Scientist: The target is UPF0102 protein A3A16_03965, from the Parcubacteria group: MIHKSDIGKLGEDLACEYLKNKGYKIIERNFRRKWGELDIIAKDPKNVLVFIEVKTLRFGNSAIAELFNAANQLLPEENLTAAKLKKLKRTASLYAGNHQELINDKKGWRIDLVAIKLFSEENYQINHIENIEY

The starting nanobody is: QVQLVESGGGLVQVGGSLRLSCVVSGSVSGFLKLGWYRQAPGKRREMVADISFFGKINYAGSVKGRFTISRDNAKKTSYLQMNNVKPEDTGVYYCRLQLINPYWGQGTQVTVSS

A model of the two together, with the target as the first chain:
Amino acid sequence: MIHKSDIGKLGEDLACEYLKNKGYKIIERNFRRKWGELDIIAKDPKNVLVFIEVKTLRFGNSAIAELFNAANQLLPEENLTAAKLKKLKRTASLYAGNHQELINDKKGWRIDLVAIKLFSEENYQINHIENIEY
Amino acid sequence: QVQLVESGGGLVQVGGSLRLSCVVSGSVSGFLKLGWYRQAPGKRREMVADISFFGKINYAGSVKGRFTISRDNAKKTSYLQMNNVKPEDTGVYYCRLQLINPYWGQGTQVTVSS
């Protein structure tokens, strides 16, 4: 049996390797404080501080789940609510405030989404959406 | 940083058994595939067995029924149980972990003698 936490860990490992392949430098993962959590904190190739939220959906062992995904428009990125994004922005802002040395003077920082669909070990999709602020 | 270290190779008599181990270290806790390849002198490296994150197991036809792949997630270790070994099983056995990029171990020698 595959637990929800195992899916999340695989998703984060995939996201980190994907980002590194694109020239990102990972600063830290799974930052947690009483005031919030950040999945991945990185610098992009232009040295911009980026906070990456990772959302992973598994599509696997259910014929009904496969039918819903084929017929539905729901994507991993569509699971990020306005309330979650607001909290993410607040957490990112507090982190950035505490780490001014990481801030690009002209570009500041941004929040990205890495959305992952897992179908099988040979069939997965990674969708990287930059700058998901409202 | 992902690192794979194989162990358990050596000399084994035809018809005997040997158990190979591969310890995965580093920051990665998940993988899409984890498995074993082998290479005899002068031949291509070939797949022996692998296991996917989703539980699918594949064996090369030449080892099916004789070899068993397994893993211990707590120890981050993959095992290849080799039973009823044959001279053609001789070679260097490599552990392979596939995420987006593949990762390889250094290999462990298995020699089957009569």

Where does it sit?

Colleague: On a helical face of the target that includes Leu10, Asp13, Leu14 and Glu17, and on a neighbouring loop carrying Glu121 and Glu122. Numbering runs sequentially along each chain, without an antibody scheme. All the structures and binding changes here are computed predictions, not observations.

Scientist: Should p.Phe54Trp, in CDR2, go into the affinity-maturation round?

Colleague: It's optional; predicted binding is about the same. Phenylalanine rests against the target's Ile2, Arg58, Ser120 and Glu121. Tryptophan adds Ile7, Leu118 and Phe119, including a backbone hydrogen bond to the last. But the binder's Leu32 and Lys33 lose their packing on Glu121, perhaps cancelling the gain. The starting design remains the running best.

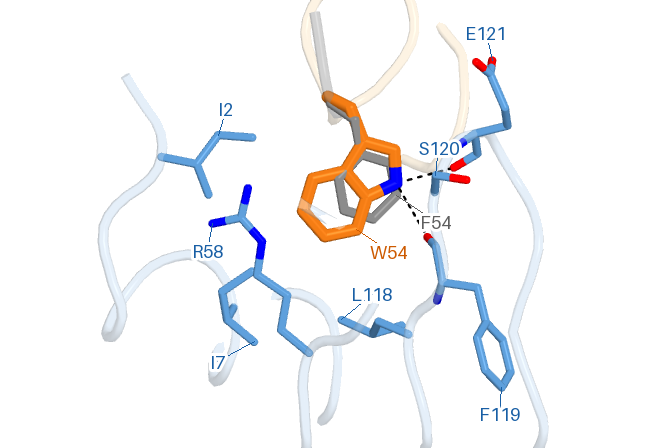
The p.Phe54Trp site with target Ile2, Arg58, Phe119 and Glu121, showing the old side chain in gray, the new in orange and target residues in blue. Here and below, any dashes link polar atoms that lie close in one sampled model; only those that persist from model to model count as bonds in the text.

Scientist: What is the expected binding outcome of p.Leu99Tyr, in CDR3?

Colleague: Probably much weaker binding. Leucine lies against the target's Asp13, Leu14 and Glu17. With tyrosine, the complex has no reliable predicted arrangement, so I can only infer that the ring fits poorly against the helix.

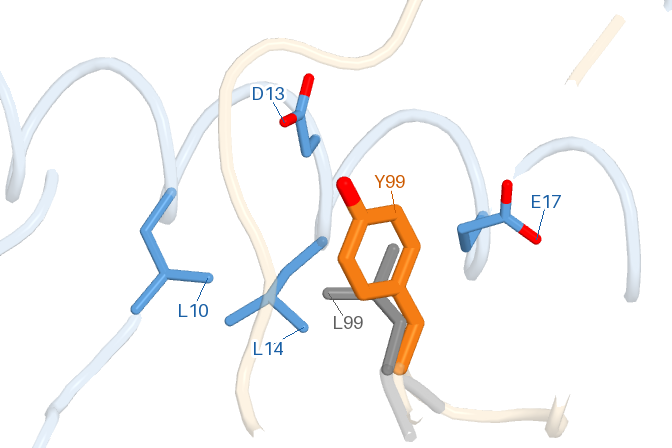
The p.Leu99Tyr site with target Asp13, Leu14 and Glu17.

Scientist: How should p.Lys56His, in CDR2, affect complex formation?

Colleague: Complex formation is predicted to be favoured. Lysine only grazes the target's Glu121, whereas histidine packs against it and forms a hydrogen bond. A well-placed ring seems more useful here than a flexible positive charge. This design becomes the running best.

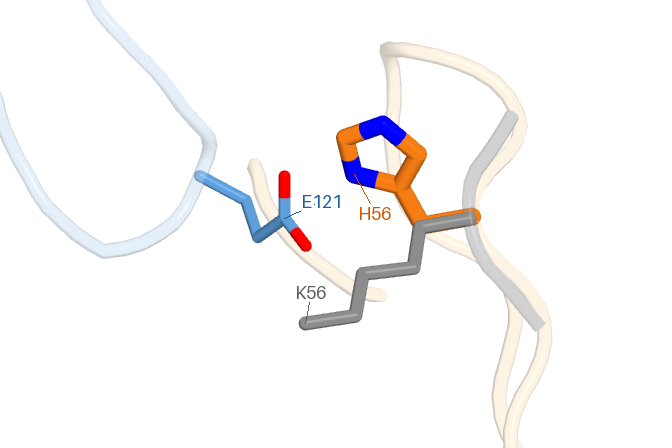
The p.Lys56His site with target Glu121.

Scientist: Does p.Lys33Arg, in CDR1, make the binder less effective?

Colleague: Yes, far less effective in the prediction. Lysine packs on the target's Glu121 and Glu122 and forms a salt bridge with Glu122. Arginine bridges to both but stops packing on Glu122. Those contacts don't explain so large a drop, and we keep lysine.

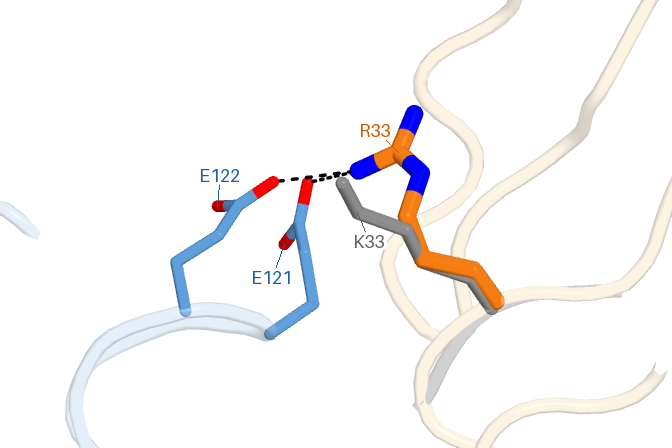
The p.Lys33Arg site with target Glu121 and Glu122.

Scientist: Would you expect p.Ser52Met, in CDR2, to destabilise the complex?

Colleague: Yes, it is likely to be strongly destabilised. In the running best, serine hydrogen-bonds to the target's Glu121. Methionine still touches that residue but cannot supply the bond. The binder's His56 also loses its bond to Glu121, and Lys33 its packing there, suggesting a disturbed polar network.

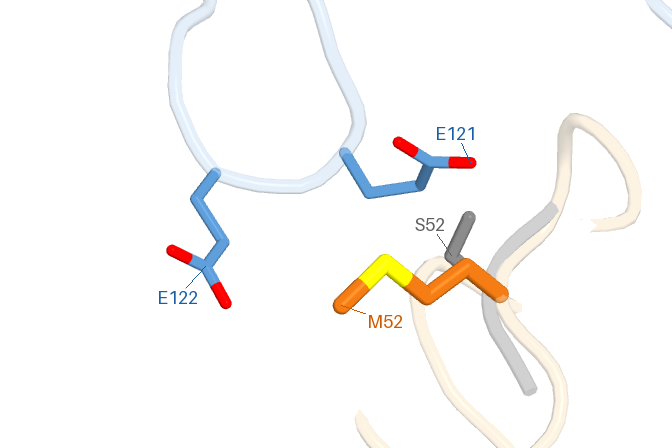
The p.Ser52Met site with target Glu121 and Glu122.

Scientist: Is p.Leu99Trp worth taking into affinity maturation?

Colleague: No; it is predicted to undermine binding severely. Leucine's fit against the target's Asp13, Leu14 and Glu17 gives way to an uncertain placement of the binder. As with tyrosine, a bulky ring may lack room.

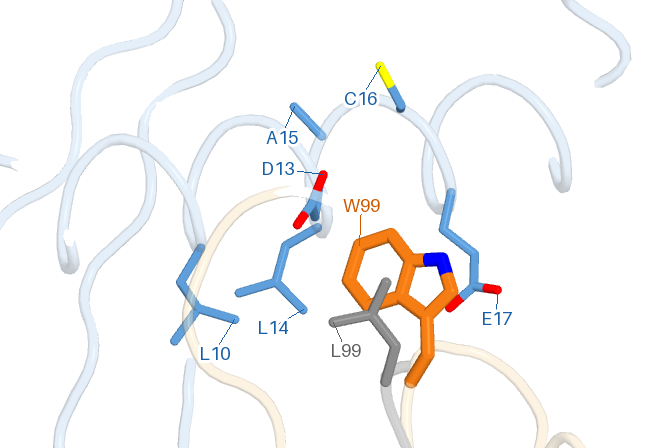
The p.Leu99Trp variant overlaid on the earlier design's pose, with target Asp13, Leu14 and Glu17.

Scientist: What binding outcome do you expect from p.Gly30Ser, in CDR1?

Colleague: Probably improved binding. Glycine offers only a backbone hydrogen bond to the target's Asp13. Serine keeps it, adds a side-chain bond to the same residue and packs on Leu10, which the binder's Leu32 now touches too. A small hydroxyl seems well suited to that carboxylate. The running best now carries p.Gly30Ser + p.Lys56His.

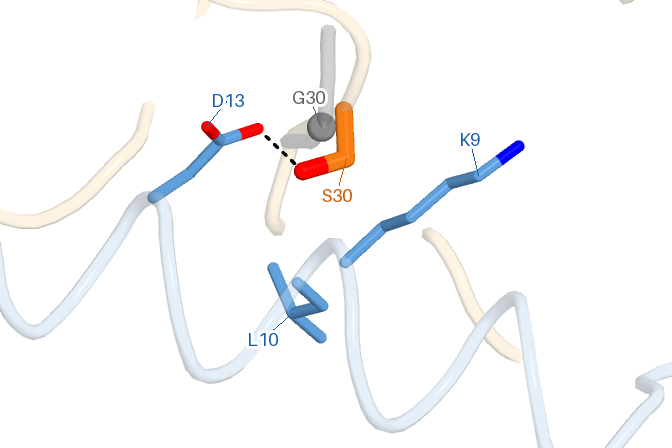
The p.Gly30Ser site with target Leu10 and Asp13.

Scientist: What does p.Ser52Asp do to complex formation?

Colleague: It is predicted to be strongly disfavoured. Serine's hydrogen bond to the target's Glu121 gives way to two negative charges close together, which probably repel. The binder's Leu32 and Lys33 lose their packing on Glu121, and Ser29 its backbone bond to the target's Asp13. Like methionine, aspartate doesn't replace the hydrogen-bond donor.

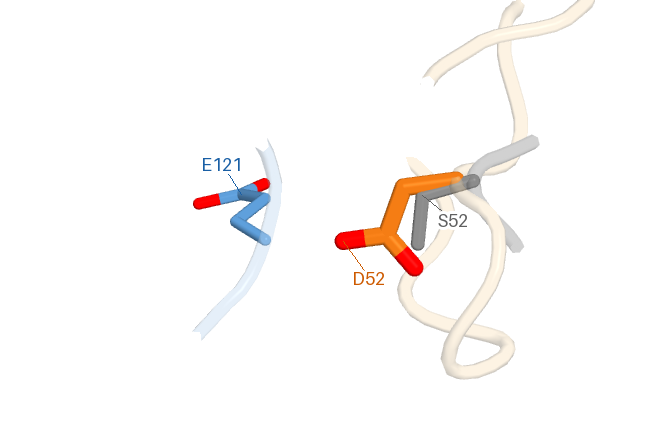
The p.Ser52Asp site with target Glu121.

Scientist: Does p.Phe54Asn render the binder less effective?

Colleague: Yes, predicted binding is far weaker. Phenylalanine's packing on the target's Ile2, Arg58, Ser120 and Glu121 dwindles to glancing contacts, and the binder's neighbouring Phe53 shifts its contacts. Since tryptophan is tolerated, this position appears to need a large ring.

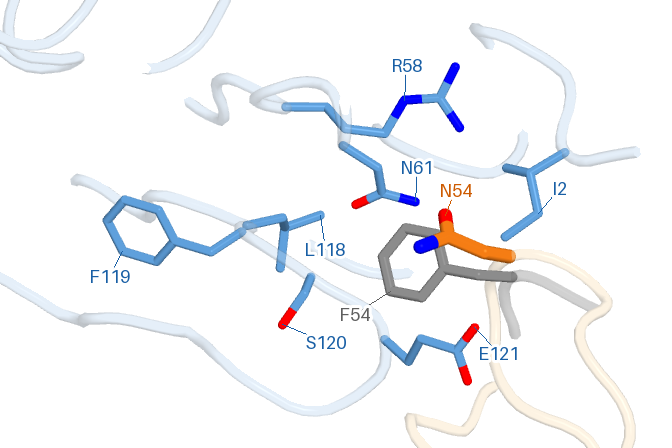
The p.Phe54Asn site with target Ile2, Arg58, Ser120 and Glu121.

Scientist: Would p.Tyr103Gly, in CDR3, destabilise the complex?

Colleague: Yes, it is expected to be much less stable. Tyrosine both packs on the target's Glu17 and hydrogen-bonds to it. Glycine has no side chain for either job and may loosen the loop, though the modelled complex is too uncertain to tell which matters.

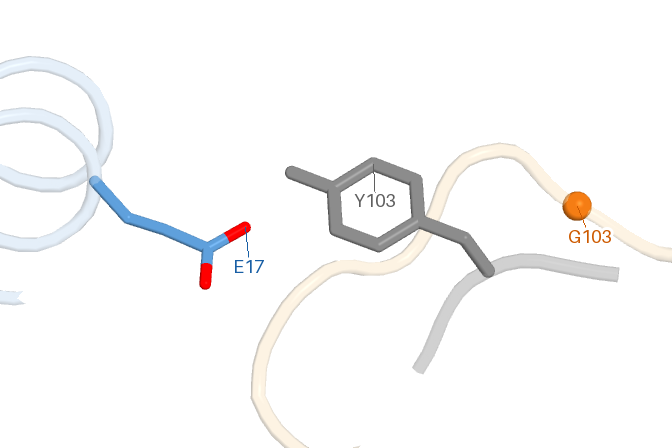
The p.Tyr103Gly variant overlaid on the earlier design's pose, with target Glu17.

Scientist: Should p.Ser30Arg go into the maturation round?

Colleague: No; modelled binding falls sharply. Arginine gains a salt bridge with the target's Asp6, but gives up serine's side-chain bond to Asp13 and brings its positive charge near Lys9. The binder's Ser52 also loses its bond to the target's Glu121. The new bridge apparently cannot cover those costs.

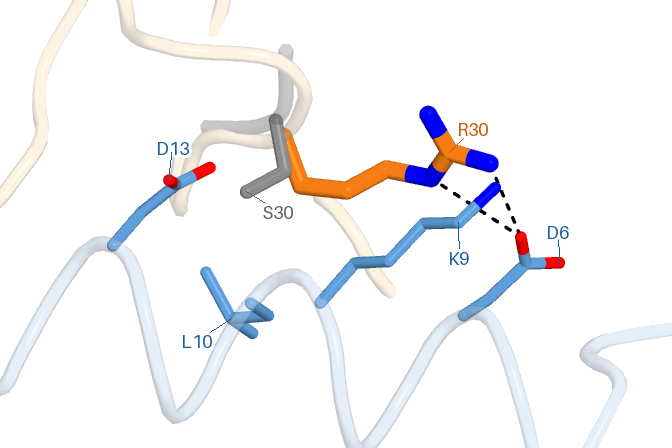
The p.Ser30Arg site with target Asp6, Lys9, Leu10 and Asp13.

Scientist: What is the expected outcome of p.Leu99Ser?

Colleague: Probably greatly diminished binding, with no dependable model of the complex. Serine is presumably too small and polar to replace leucine against the target's Leu14 and its neighbours. Together with the two aromatics, that suggests a need for a medium-sized hydrophobic side chain.

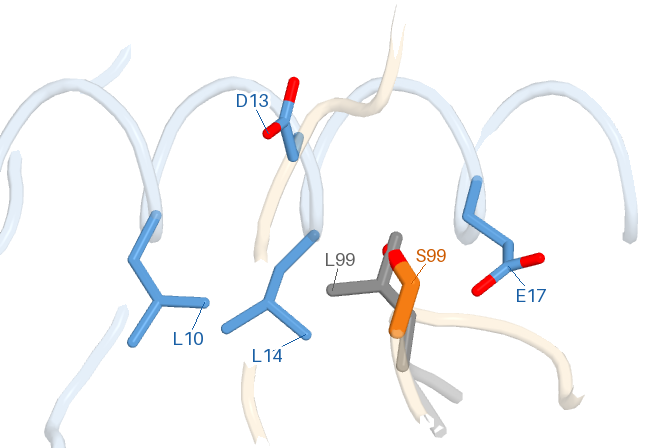
The p.Leu99Ser variant overlaid on the earlier design's pose, with target Asp13, Leu14 and Glu17.

Scientist: Predict the effect of p.Phe53Leu, in CDR2, on complex formation.

Colleague: It is predicted to be disfavoured, plainly but not drastically. Phenylalanine covers the target's Ile2, Asp6, Ile7 and Leu10, while leucine reaches only Ile2 and Leu10. The mutation keeps the hydrophobic character but seems to leave this patch underfilled.

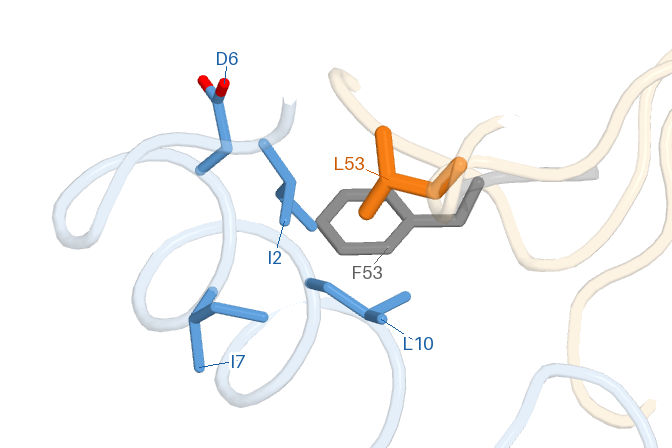
The p.Phe53Leu site with target Ile2, Asp6, Ile7 and Leu10.

Scientist: Does p.Ser30Asp leave the binder less effective?

Colleague: Yes, much less, by prediction. Aspartate retains the backbone bond to the target's Asp13 but loses serine's side-chain bond and its packing on Leu10. The binder's His56 also stops packing on the target's Glu121. A carboxylate is probably a poor partner for Asp13.

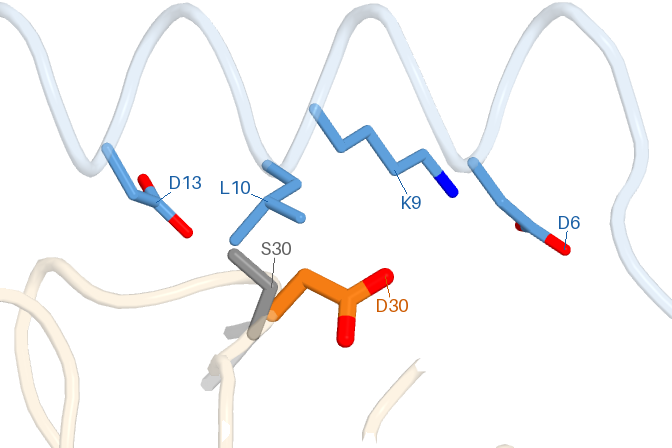
The p.Ser30Asp site with target Asp6, Lys9, Leu10 and Asp13.

Scientist: Would you expect p.Ser30Lys to destabilise the complex?

Colleague: Yes, a large loss of stability is likely. Like arginine, lysine forms a salt bridge with the target's Asp6 and packs on Lys9 and Leu10, but lacks the side-chain bond to Asp13. All three charged replacements lose that bond, which suggests it matters more than added charge.

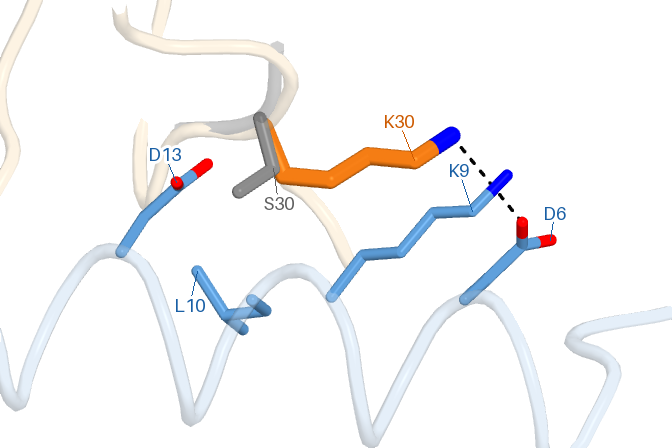
The p.Ser30Lys site with target Asp6, Lys9, Leu10 and Asp13.

Scientist: Which design comes out best overall?

Colleague: The one with p.Gly30Ser + p.Lys56His, which has a confidently modelled interface and is predicted to bind far better than the start: QVQLVESGGGLVQVGGSLRLSCVVSGSVSSFLKLGWYRQAPGKRREMVADISFFGHINYAGSVKGRFTISRDNAKKTSYLQMNNVKPEDTGVYYCRLQLINPYWGQGTQVTVSS

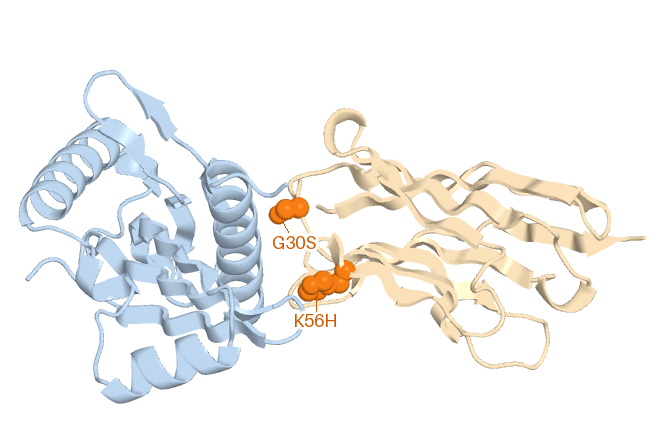
The whole final complex, with the target pale blue, the binder pale orange and the side chains of Ser30 and His56 as orange spheres.

Scientist: So what does this target want from a binder?

Colleague: The predictions favour well-placed hydrogen bonds to its acidic residues: the binder's Ser30 to Asp13, Ser52 and His56 to Glu121, and Tyr103 to Glu17, with Lys33 bridging to Glu122. The binder's Leu32, Ile100 and Asn101 also hold the helix in the model, though they are untested.

For packing, the predictions favour phenylalanine at binder position 53, a large aromatic at 54 and leucine at 99. They argue against charge at 30, arginine at 33, methionine or aspartate at 52, smaller side chains at 53, 54 or 103, and aromatics or serine at 99. Although the site is acidic, an extra salt bridge is no guarantee of better predicted binding.